A binder for this site on a MarR family transcriptional regulator from Streptomyces faces a problem of mixed chemistry. Aromatic and aliphatic side chains lie among charged ones, spread over helices and loops, and covering the oily groups risks cutting their polar neighbors off from water.

The target sequence was: MDFTLTPGEEAVVRHLAALLRAGTPPTDNDLADELGEEVRPLLQSLLEKGWLVVDDTRTLTLSVIARAAVSDGTDTEGPRP

The starting design, a 68-residue minibinder, was: SEVAEAILDFLRRQGDDDVVEEILAAARRGGSKRDFRRIMRKFERRHPEQAFVTKGVAYALWAYLVLQ

Predicted starting complex, target first:
Amino acid sequence: MDFTLTPGEEAVVRHLAALLRAGTPPTDNDLADELGEEVRPLLQSLLEKGWLVVDDTRTLTLSVIARAAVSDGTDTEGPRP
Amino acid sequence: SEVAEAILDFLRRQGDDDVVEEILAAARRGGSKRDFRRIMRKFERRHPEQAFVTKGVAYALWAYLVLQ
Repeated sequence: MDFTLTPGEEAVVRHLAALLRAGTPPTDNDLADELGEEVRPLLQSLLEKGWLVVDDTRTLTLSVIARAAVSDGTDTEGPRP
Repeated sequence: SEVAEAILDFLRRQGDDDVVEEILAAARRGGSKRDFRRIMRKFERRHPEQAFVTKGVAYALWAYLVLQ
């Protein structure tokens, strides 16, 4: 399994992390409205690589890997889905 | 675990074997968060361009070893 991200994919992970910290979990449509349709293939790739998780309401969240990657080392504890 | 083996294989390709061995040794000593953070800071200084992905993957391995 290859976890390598392109710079665009990394930027999407960081952006989603910021939205989730602000308490606004987006759908794929929300991100496409904000960032452009070009984000959709990035989201698909991130889901396939196990960096993102989507639920049955199309809401996007970070996997354990992504949460750790965006952390400054200050949030290494707490419940994780 | 196939996921744990994939993570080990990935980490060995990204860094040298030292980061993997340090994670495993720290887990055997009881897996303190301080030890993990020290290992990751060392890796980040040596390989800043790989740190984002490697930190995420290494933490997943750490959680698997320590919380399982």

Every structure and binding outcome here was computed, with a model judging predicted interfaces, and none was measured.

At the start, the binder's fourth helix presented Phe52, Val53, Lys55, Val57 and Tyr59 to the target. Ile7 and Phe10 in its first helix lay against target Phe3, and Lys33 in its third met target Glu77. Each variant was built on the working design, meaning the best one so far, and compared with it.

The first variant combined Ala6His, Gln14Thr, Gly56Phe and Val57Phe, and was predicted to impair binding severely. The first-helix residues Ala6 and Gln14 had only grazed the target's N-terminal loop, while Gly56 had sat close to target Ile65, Ala68 and Ala69, and Val57 against target Phe3. No reliable bound structure emerged. Adjacent new rings may have crowded the fourth helix, though no single change can be blamed.

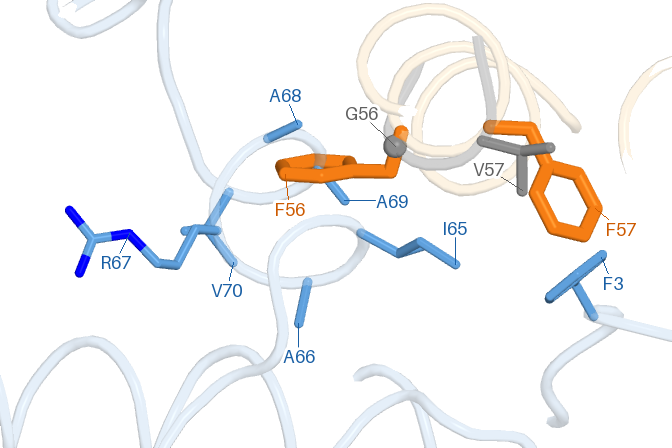
Gly56Phe and Val57Phe overlaid on the earlier pose near target Phe3, Ile65 and Ala69, with old side chains gray, new ones orange and target residues blue. Each close-up shows one of several predicted models, with close polar atoms joined by dashes; the description keeps to bonds found in a majority of the models.

Once Ile7Phe was introduced alone, the binder was expected to hold the target far more loosely. Ile7 had rested against target Phe3, and the variant could not be placed with confidence. Aromatic rings often pair well, but this space probably suited the smaller, branched side chain.

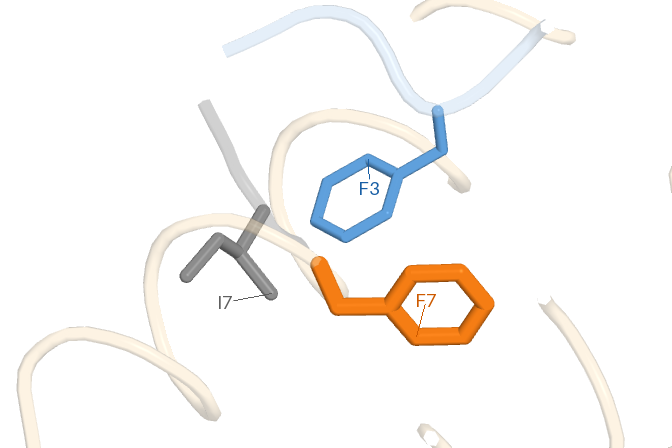
Ile7Phe beside target Phe3.

With Phe52Tyr, Val53Phe, Lys55Tyr and Tyr59Asp, all in the fourth helix, predicted binding suffered badly. Phe52 had nestled among target Leu5, Glu10, Val13, Arg14, Trp51, Ala69 and Val70, with Val53 alongside on target Phe3, Leu5 and Trp51. The new arrangement was uncertain. Added bulk at this largely hydrophobic pocket could have hurt, as could a charge where Tyr59 had covered target Val64 and Ala68.

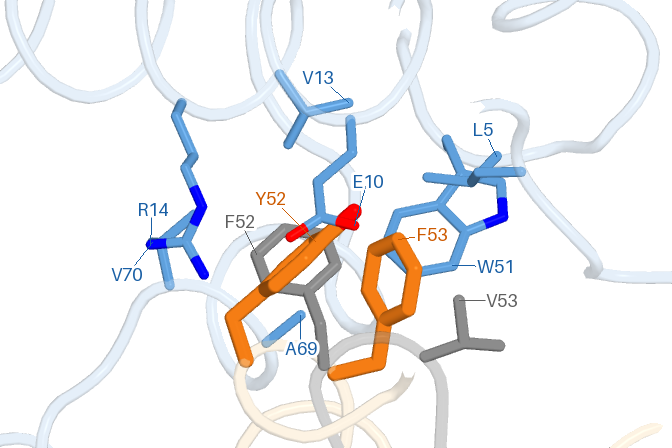
Phe52Tyr and Val53Phe overlaid on the earlier pose among target Leu5, Val13, Arg14 and Trp51.

In the presence of Arg13Val, Gln14Val, Arg37Lys and Lys55Tyr, modeled binding was greatly diminished. Arg13 had made no lasting contact, and Gln14 and the third helix's Arg37 only faint ones. Lys55 had leaned on target Ala69 and hydrogen-bonded to the backbone of target Ser71. Losing that bond is a plausible cause, but there was no dependable pose to confirm it.

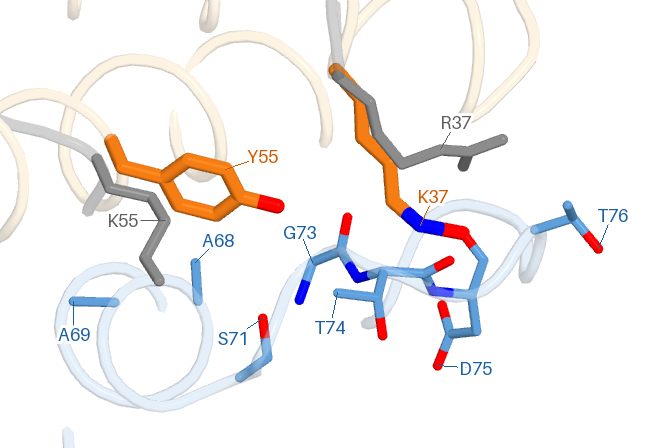
Lys55Tyr and Arg37Lys near target Ala69, Ser71, Gly73 and Thr76.

Ala6Lys, Gln14Phe and Lys55Met were modeled next, and appeared to weaken binding sharply, leaving no trustworthy complex. Methionine keeps much of lysine's reach but lacks the amino group that can donate a hydrogen bond to target Ser71. The larger residues beside the target's N-terminal loop may also have interfered.

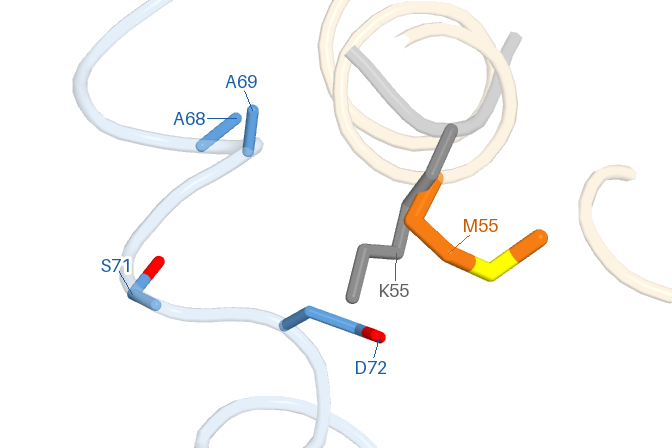
Lys55Met with target Ala68, Ala69, Ser71 and Asp72.

Carrying Ala6Leu, Arg13Met, Arg37His and Val57Phe, the binder was predicted to bind more loosely. Of the replaced residues, only Val57 had made a firm contact, with target Phe3. A rigid ring may have fitted poorly there, but the variant's placement was too uncertain to tell.

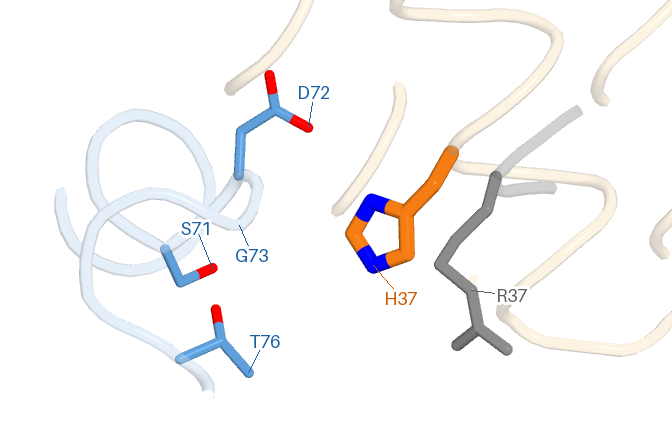
Arg37His near target Ser71, Asp72, Gly73 and Thr76.

As for Phe10Met, Arg13Leu, Gln14Val and Ala60Leu, computed binding suffered. Phe10 had set its ring against target Phe3, and Ala60, in the fourth helix, had brushed target Val64 and Ile65. No clear binding mode remained, perhaps because the ring was lost or because leucine needed more room than alanine.

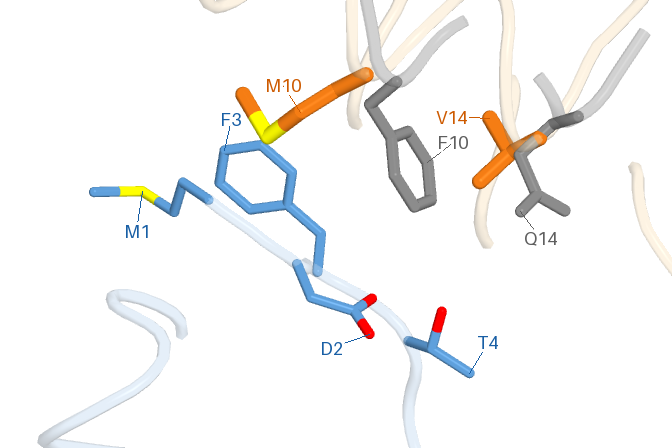
Phe10Met and Gln14Val overlaid on the earlier pose beside target Met1, Asp2, Phe3 and Thr4.

With Val53Ile, Lys55Thr, Gly56Val and Tyr59Thr present, predicted binding fell steeply. The original residues had formed a face stretching from target Trp51 to target Val64, and the variant found no settled position. All the replacements branch at the beta carbon, which adds bulk near the backbone and may have strained the fourth helix.

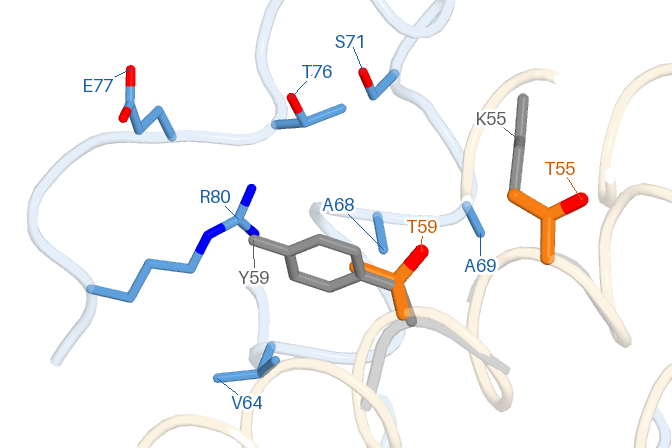
Tyr59Thr and Lys55Thr overlaid on the earlier pose near target Val64, Ala68, Ala69 and Ser71.

Another variant brought together Lys33Tyr, Val53Met and Gly56Ile, and was computed to impair binding heavily. It removed the positive charge near target Glu77, lengthened the residue beside target Trp51, and put a side chain where glycine had approached target Ala68 and Ala69. Without a credible pose, these effects could not be separated.

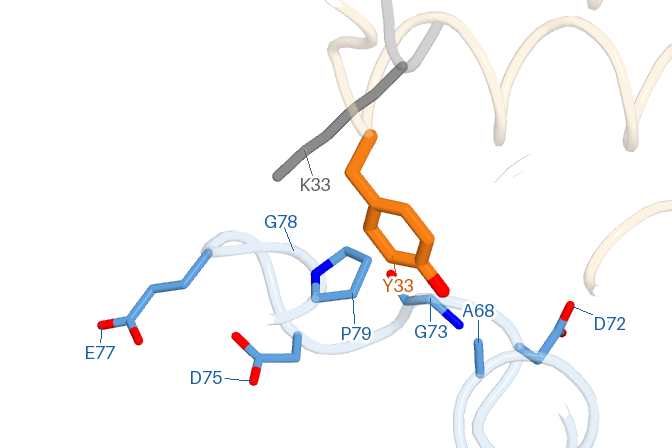
Lys33Tyr near target Asp72, Asp75 and Glu77.

After Phe10Tyr, Phe52Tyr, Gly56Ala and Ala60Leu, the binder's expected grip was much weaker, and its position was unresolved. The rings facing target Phe3 and Trp51 each gained a hydroxyl, which is costly to bury without a partner. The small residues facing target Ile65 also grew, so either polarity or crowding could have been responsible.

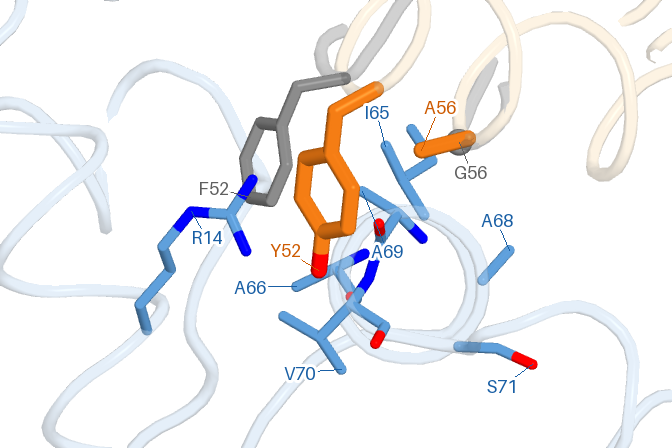
Phe52Tyr and Gly56Ala overlaid on the earlier pose near target Arg14, Ile65, Ala69 and Val70.

For Val53Leu alone, predicted binding suffered greatly. Valine had fitted among target Phe3, Leu5 and Trp51, whereas leucine yielded no convincing complex. Both are hydrophobic, but leucine is a carbon larger and branches farther out, which suggests that this spot selected for shape as well as oiliness.

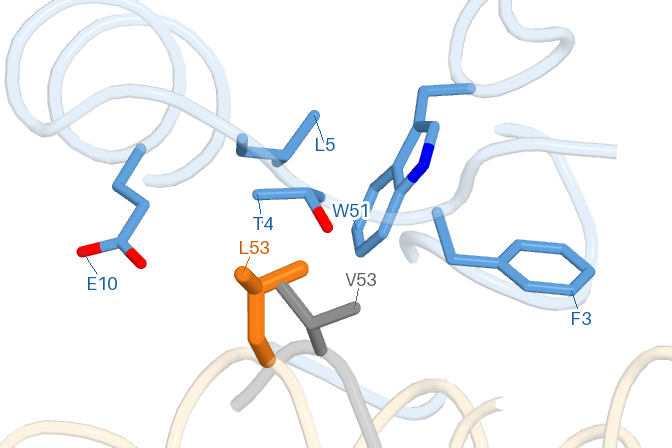
Val53Leu among target Phe3, Leu5 and Trp51.

In the presence of Val3Met, modeled binding was enhanced. Val3, early in the first helix, had made no consistent contact, while methionine reached target Phe3. Its longer, flexible side chain probably covered more of that ring without displacing its neighbors. This variant became the working design.

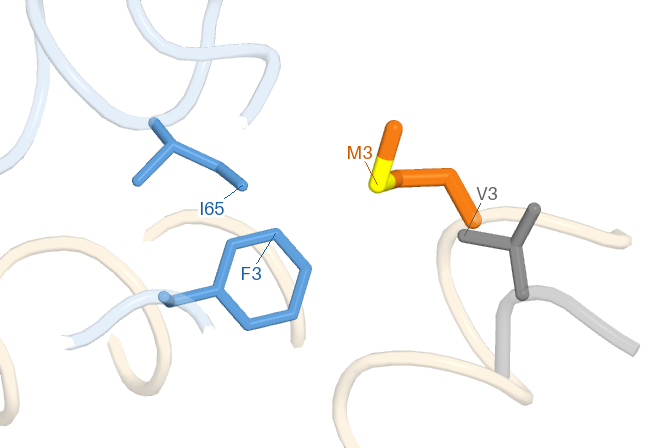
Val3Met with target Phe3 and Ile65.

Phe52Leu, Val53Met and Thr54Ala were modeled on that background, and appeared to damage binding severely. Thr54 had not engaged the target steadily, but Phe52 and Val53 had both met target Leu5 and Trp51. No reliable pose was found, and a poorer fit at that pocket seems the likeliest explanation.

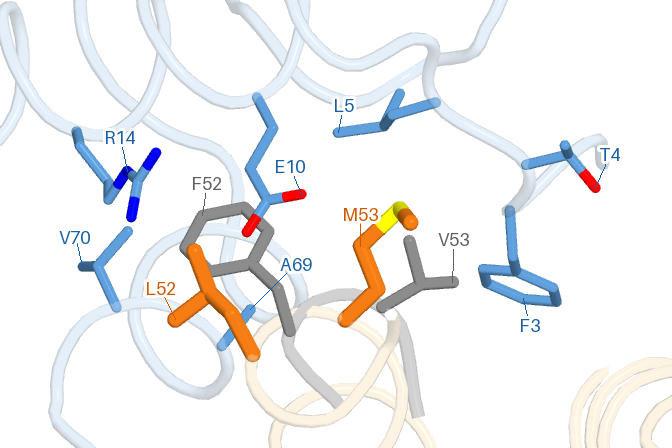
Phe52Leu and Val53Met near target Phe3, Leu5, Arg14 and Val70.

Once Ile7Phe, Phe10Leu and Gly56Trp were in place, the binder was predicted to bind far more loosely, with no well-defined orientation. In the working design, Ile7 had touched target Phe3 and Ile65, and Phe10 target Asp2 and Phe3. Ile7Phe had already fared badly alone, and tryptophan was probably hard to accommodate in glycine's place.

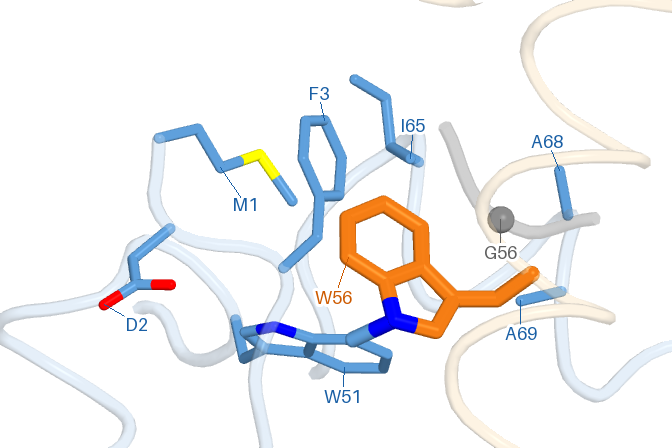
Gly56Trp near target Phe3, Trp51, Ile65 and Ala69.

With Ala6Asp, Lys33Glu and Met40Leu, computed binding improved. Asp6 kept alanine's contact with target Phe3 and added target Met1. In the third helix, position 33 traded glancing contacts with target Thr76 and Glu77 for one with target Asp75, and position 40 had no steady contact before or after. Binder Met3 also gained target Ile65, so a subtle repacking may have helped. All three changes entered the working design.

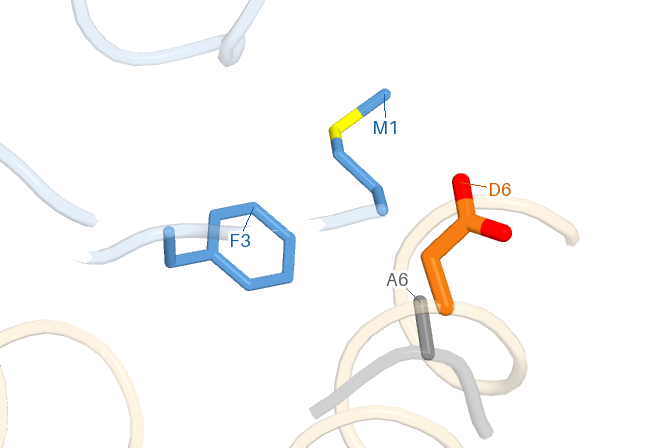
Ala6Asp beside target Met1 and Phe3.

When Asp6Ala, Glu33Lys, Thr54Ala and Val57Leu were made together, predicted binding was enhanced. The first two restored the starting residues: Ala6 kept target Phe3 but gave up target Met1, and Lys33 made no stable contact. Position 54 also stayed disengaged. Leu57 bridged target Phe3 and Ile65, where valine had reached only the former, a plausible though unisolated source of the gain. This became the working design, with Met3 and Leu40 retained.

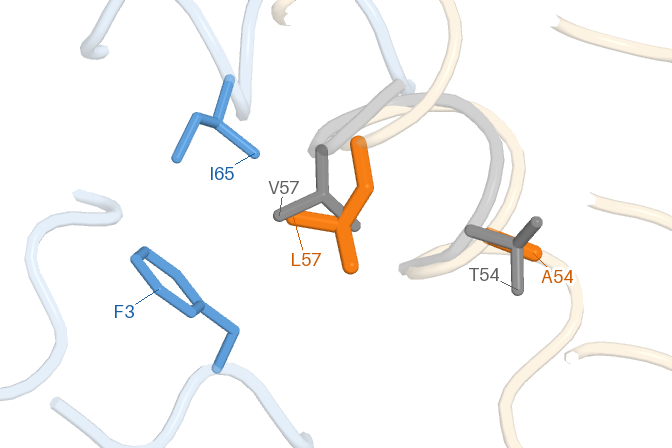
Val57Leu and Thr54Ala with target Phe3 and Ile65.

The combination of Arg13Met, Phe52Asn, Gly56Val and Tyr64Val was predicted to impair binding greatly. Arg13 had merely skimmed target Met1, while Tyr64, in the fourth helix, had rested on target Val64. The variant could not be positioned reliably. Small, polar asparagine probably filled Phe52's pocket poorly, and valine again added bulk at position 56.

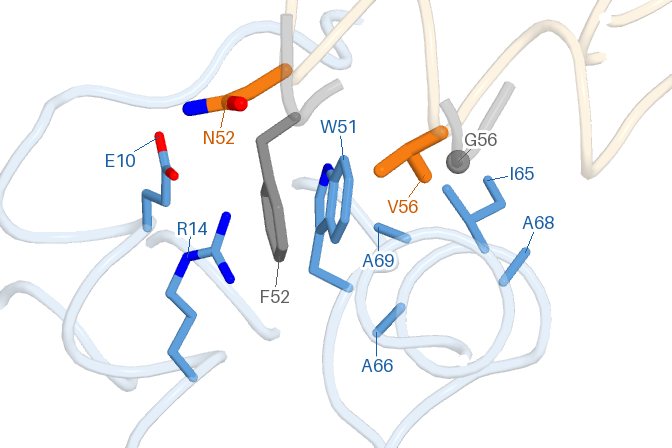
Phe52Asn and Gly56Val overlaid on the earlier pose near target Arg14, Trp51, Ile65 and Ala69.

With Ala60Met as its only change, the binder was expected to bind much more weakly. Alanine had by now sat directly against target Ile65, and methionine left the bound structure in doubt. The helices probably approached too closely there for a long side chain.

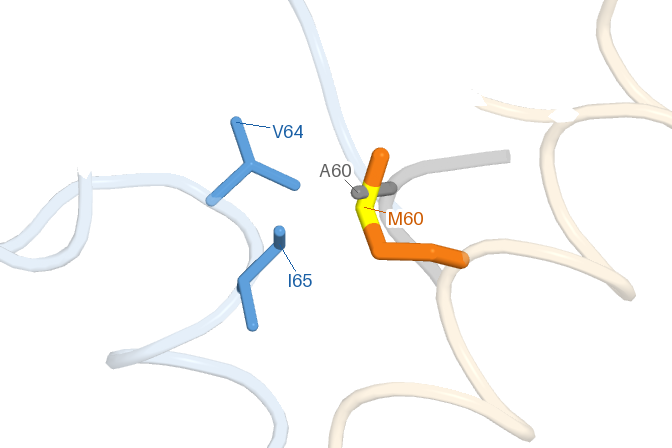
Ala60Met beside target Val64 and Ile65.

In the case of Lys55Arg, Leu57Phe, Tyr59Ser and Ala60Leu, modeled binding suffered heavily. Arg55 touched target Gly73 but lost lysine's hydrogen bonds to target Ser71 and Thr74. Ser59 gave up target Ala68 and only grazed target Asp72. Phe57 kept leucine's partners, and Leu60 added target Ala68. Elsewhere, binder Arg37 gained a salt bridge to target Asp72, but binder Phe10 lost target Asp2 and Thr4, and binder Gln50 lost target Thr4. The binder may have shifted away from the N-terminal loop, at a cost the new contacts did not repay.

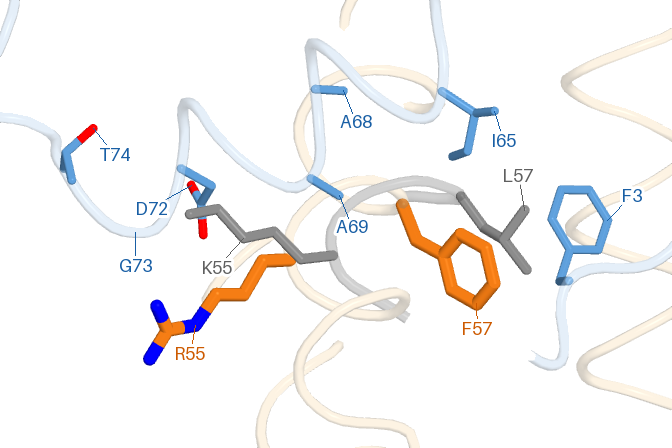
Lys55Arg and Leu57Phe near target Phe3, Ile65, Gly73 and Thr74.

The best design overall carried Val3Met, Met40Leu, Thr54Ala and Val57Leu. It had a confidently modeled interface and was predicted to bind far better than the start.

Its sequence was: SEMAEAILDFLRRQGDDDVVEEILAAARRGGSKRDFRRILRKFERRHPEQAFVAKGLAYALWAYLVLQ

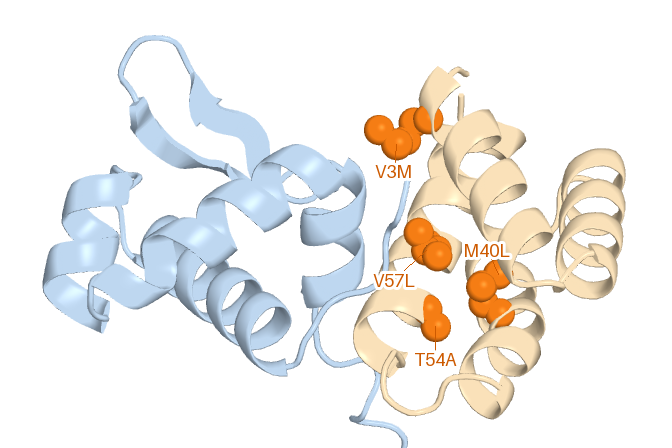
The final complex, with the target pale blue, the binder pale orange and side chains that differ from the start as orange spheres.

For this target, the predictions favor a closely fitted hydrophobic face. At its center are binder Phe52, in the pocket lined by target Leu5, Val13, Trp51 and Val70, and a compact Val53, where even leucine was costly. Around target Phe3 they favor binder Met3, Ile7, Phe10 and Leu57, with the aliphatic side chains at 7 and 57 also reaching target Ile65. At the polar rim, the preferred design has Lys55 hydrogen-bonding to target Ser71 and Thr74, and the loop residue Gln50 to the backbone of target Leu5. Its Tyr59 and Tyr64 cover target Ala68 and Val64.

The predictions also favor staying small opposite the target's Ile65 helix, with alanine at binder position 60 and glycine at 56, although positions 52, 55 and 56 were only ever changed alongside others. They argue against a ring at 7, extra bulk at 53, 56 or 60, and replacing Phe52 or Lys55. Added hydrophobic length seems most useful where a side chain falls short of the target, and best avoided where the fit is already snug.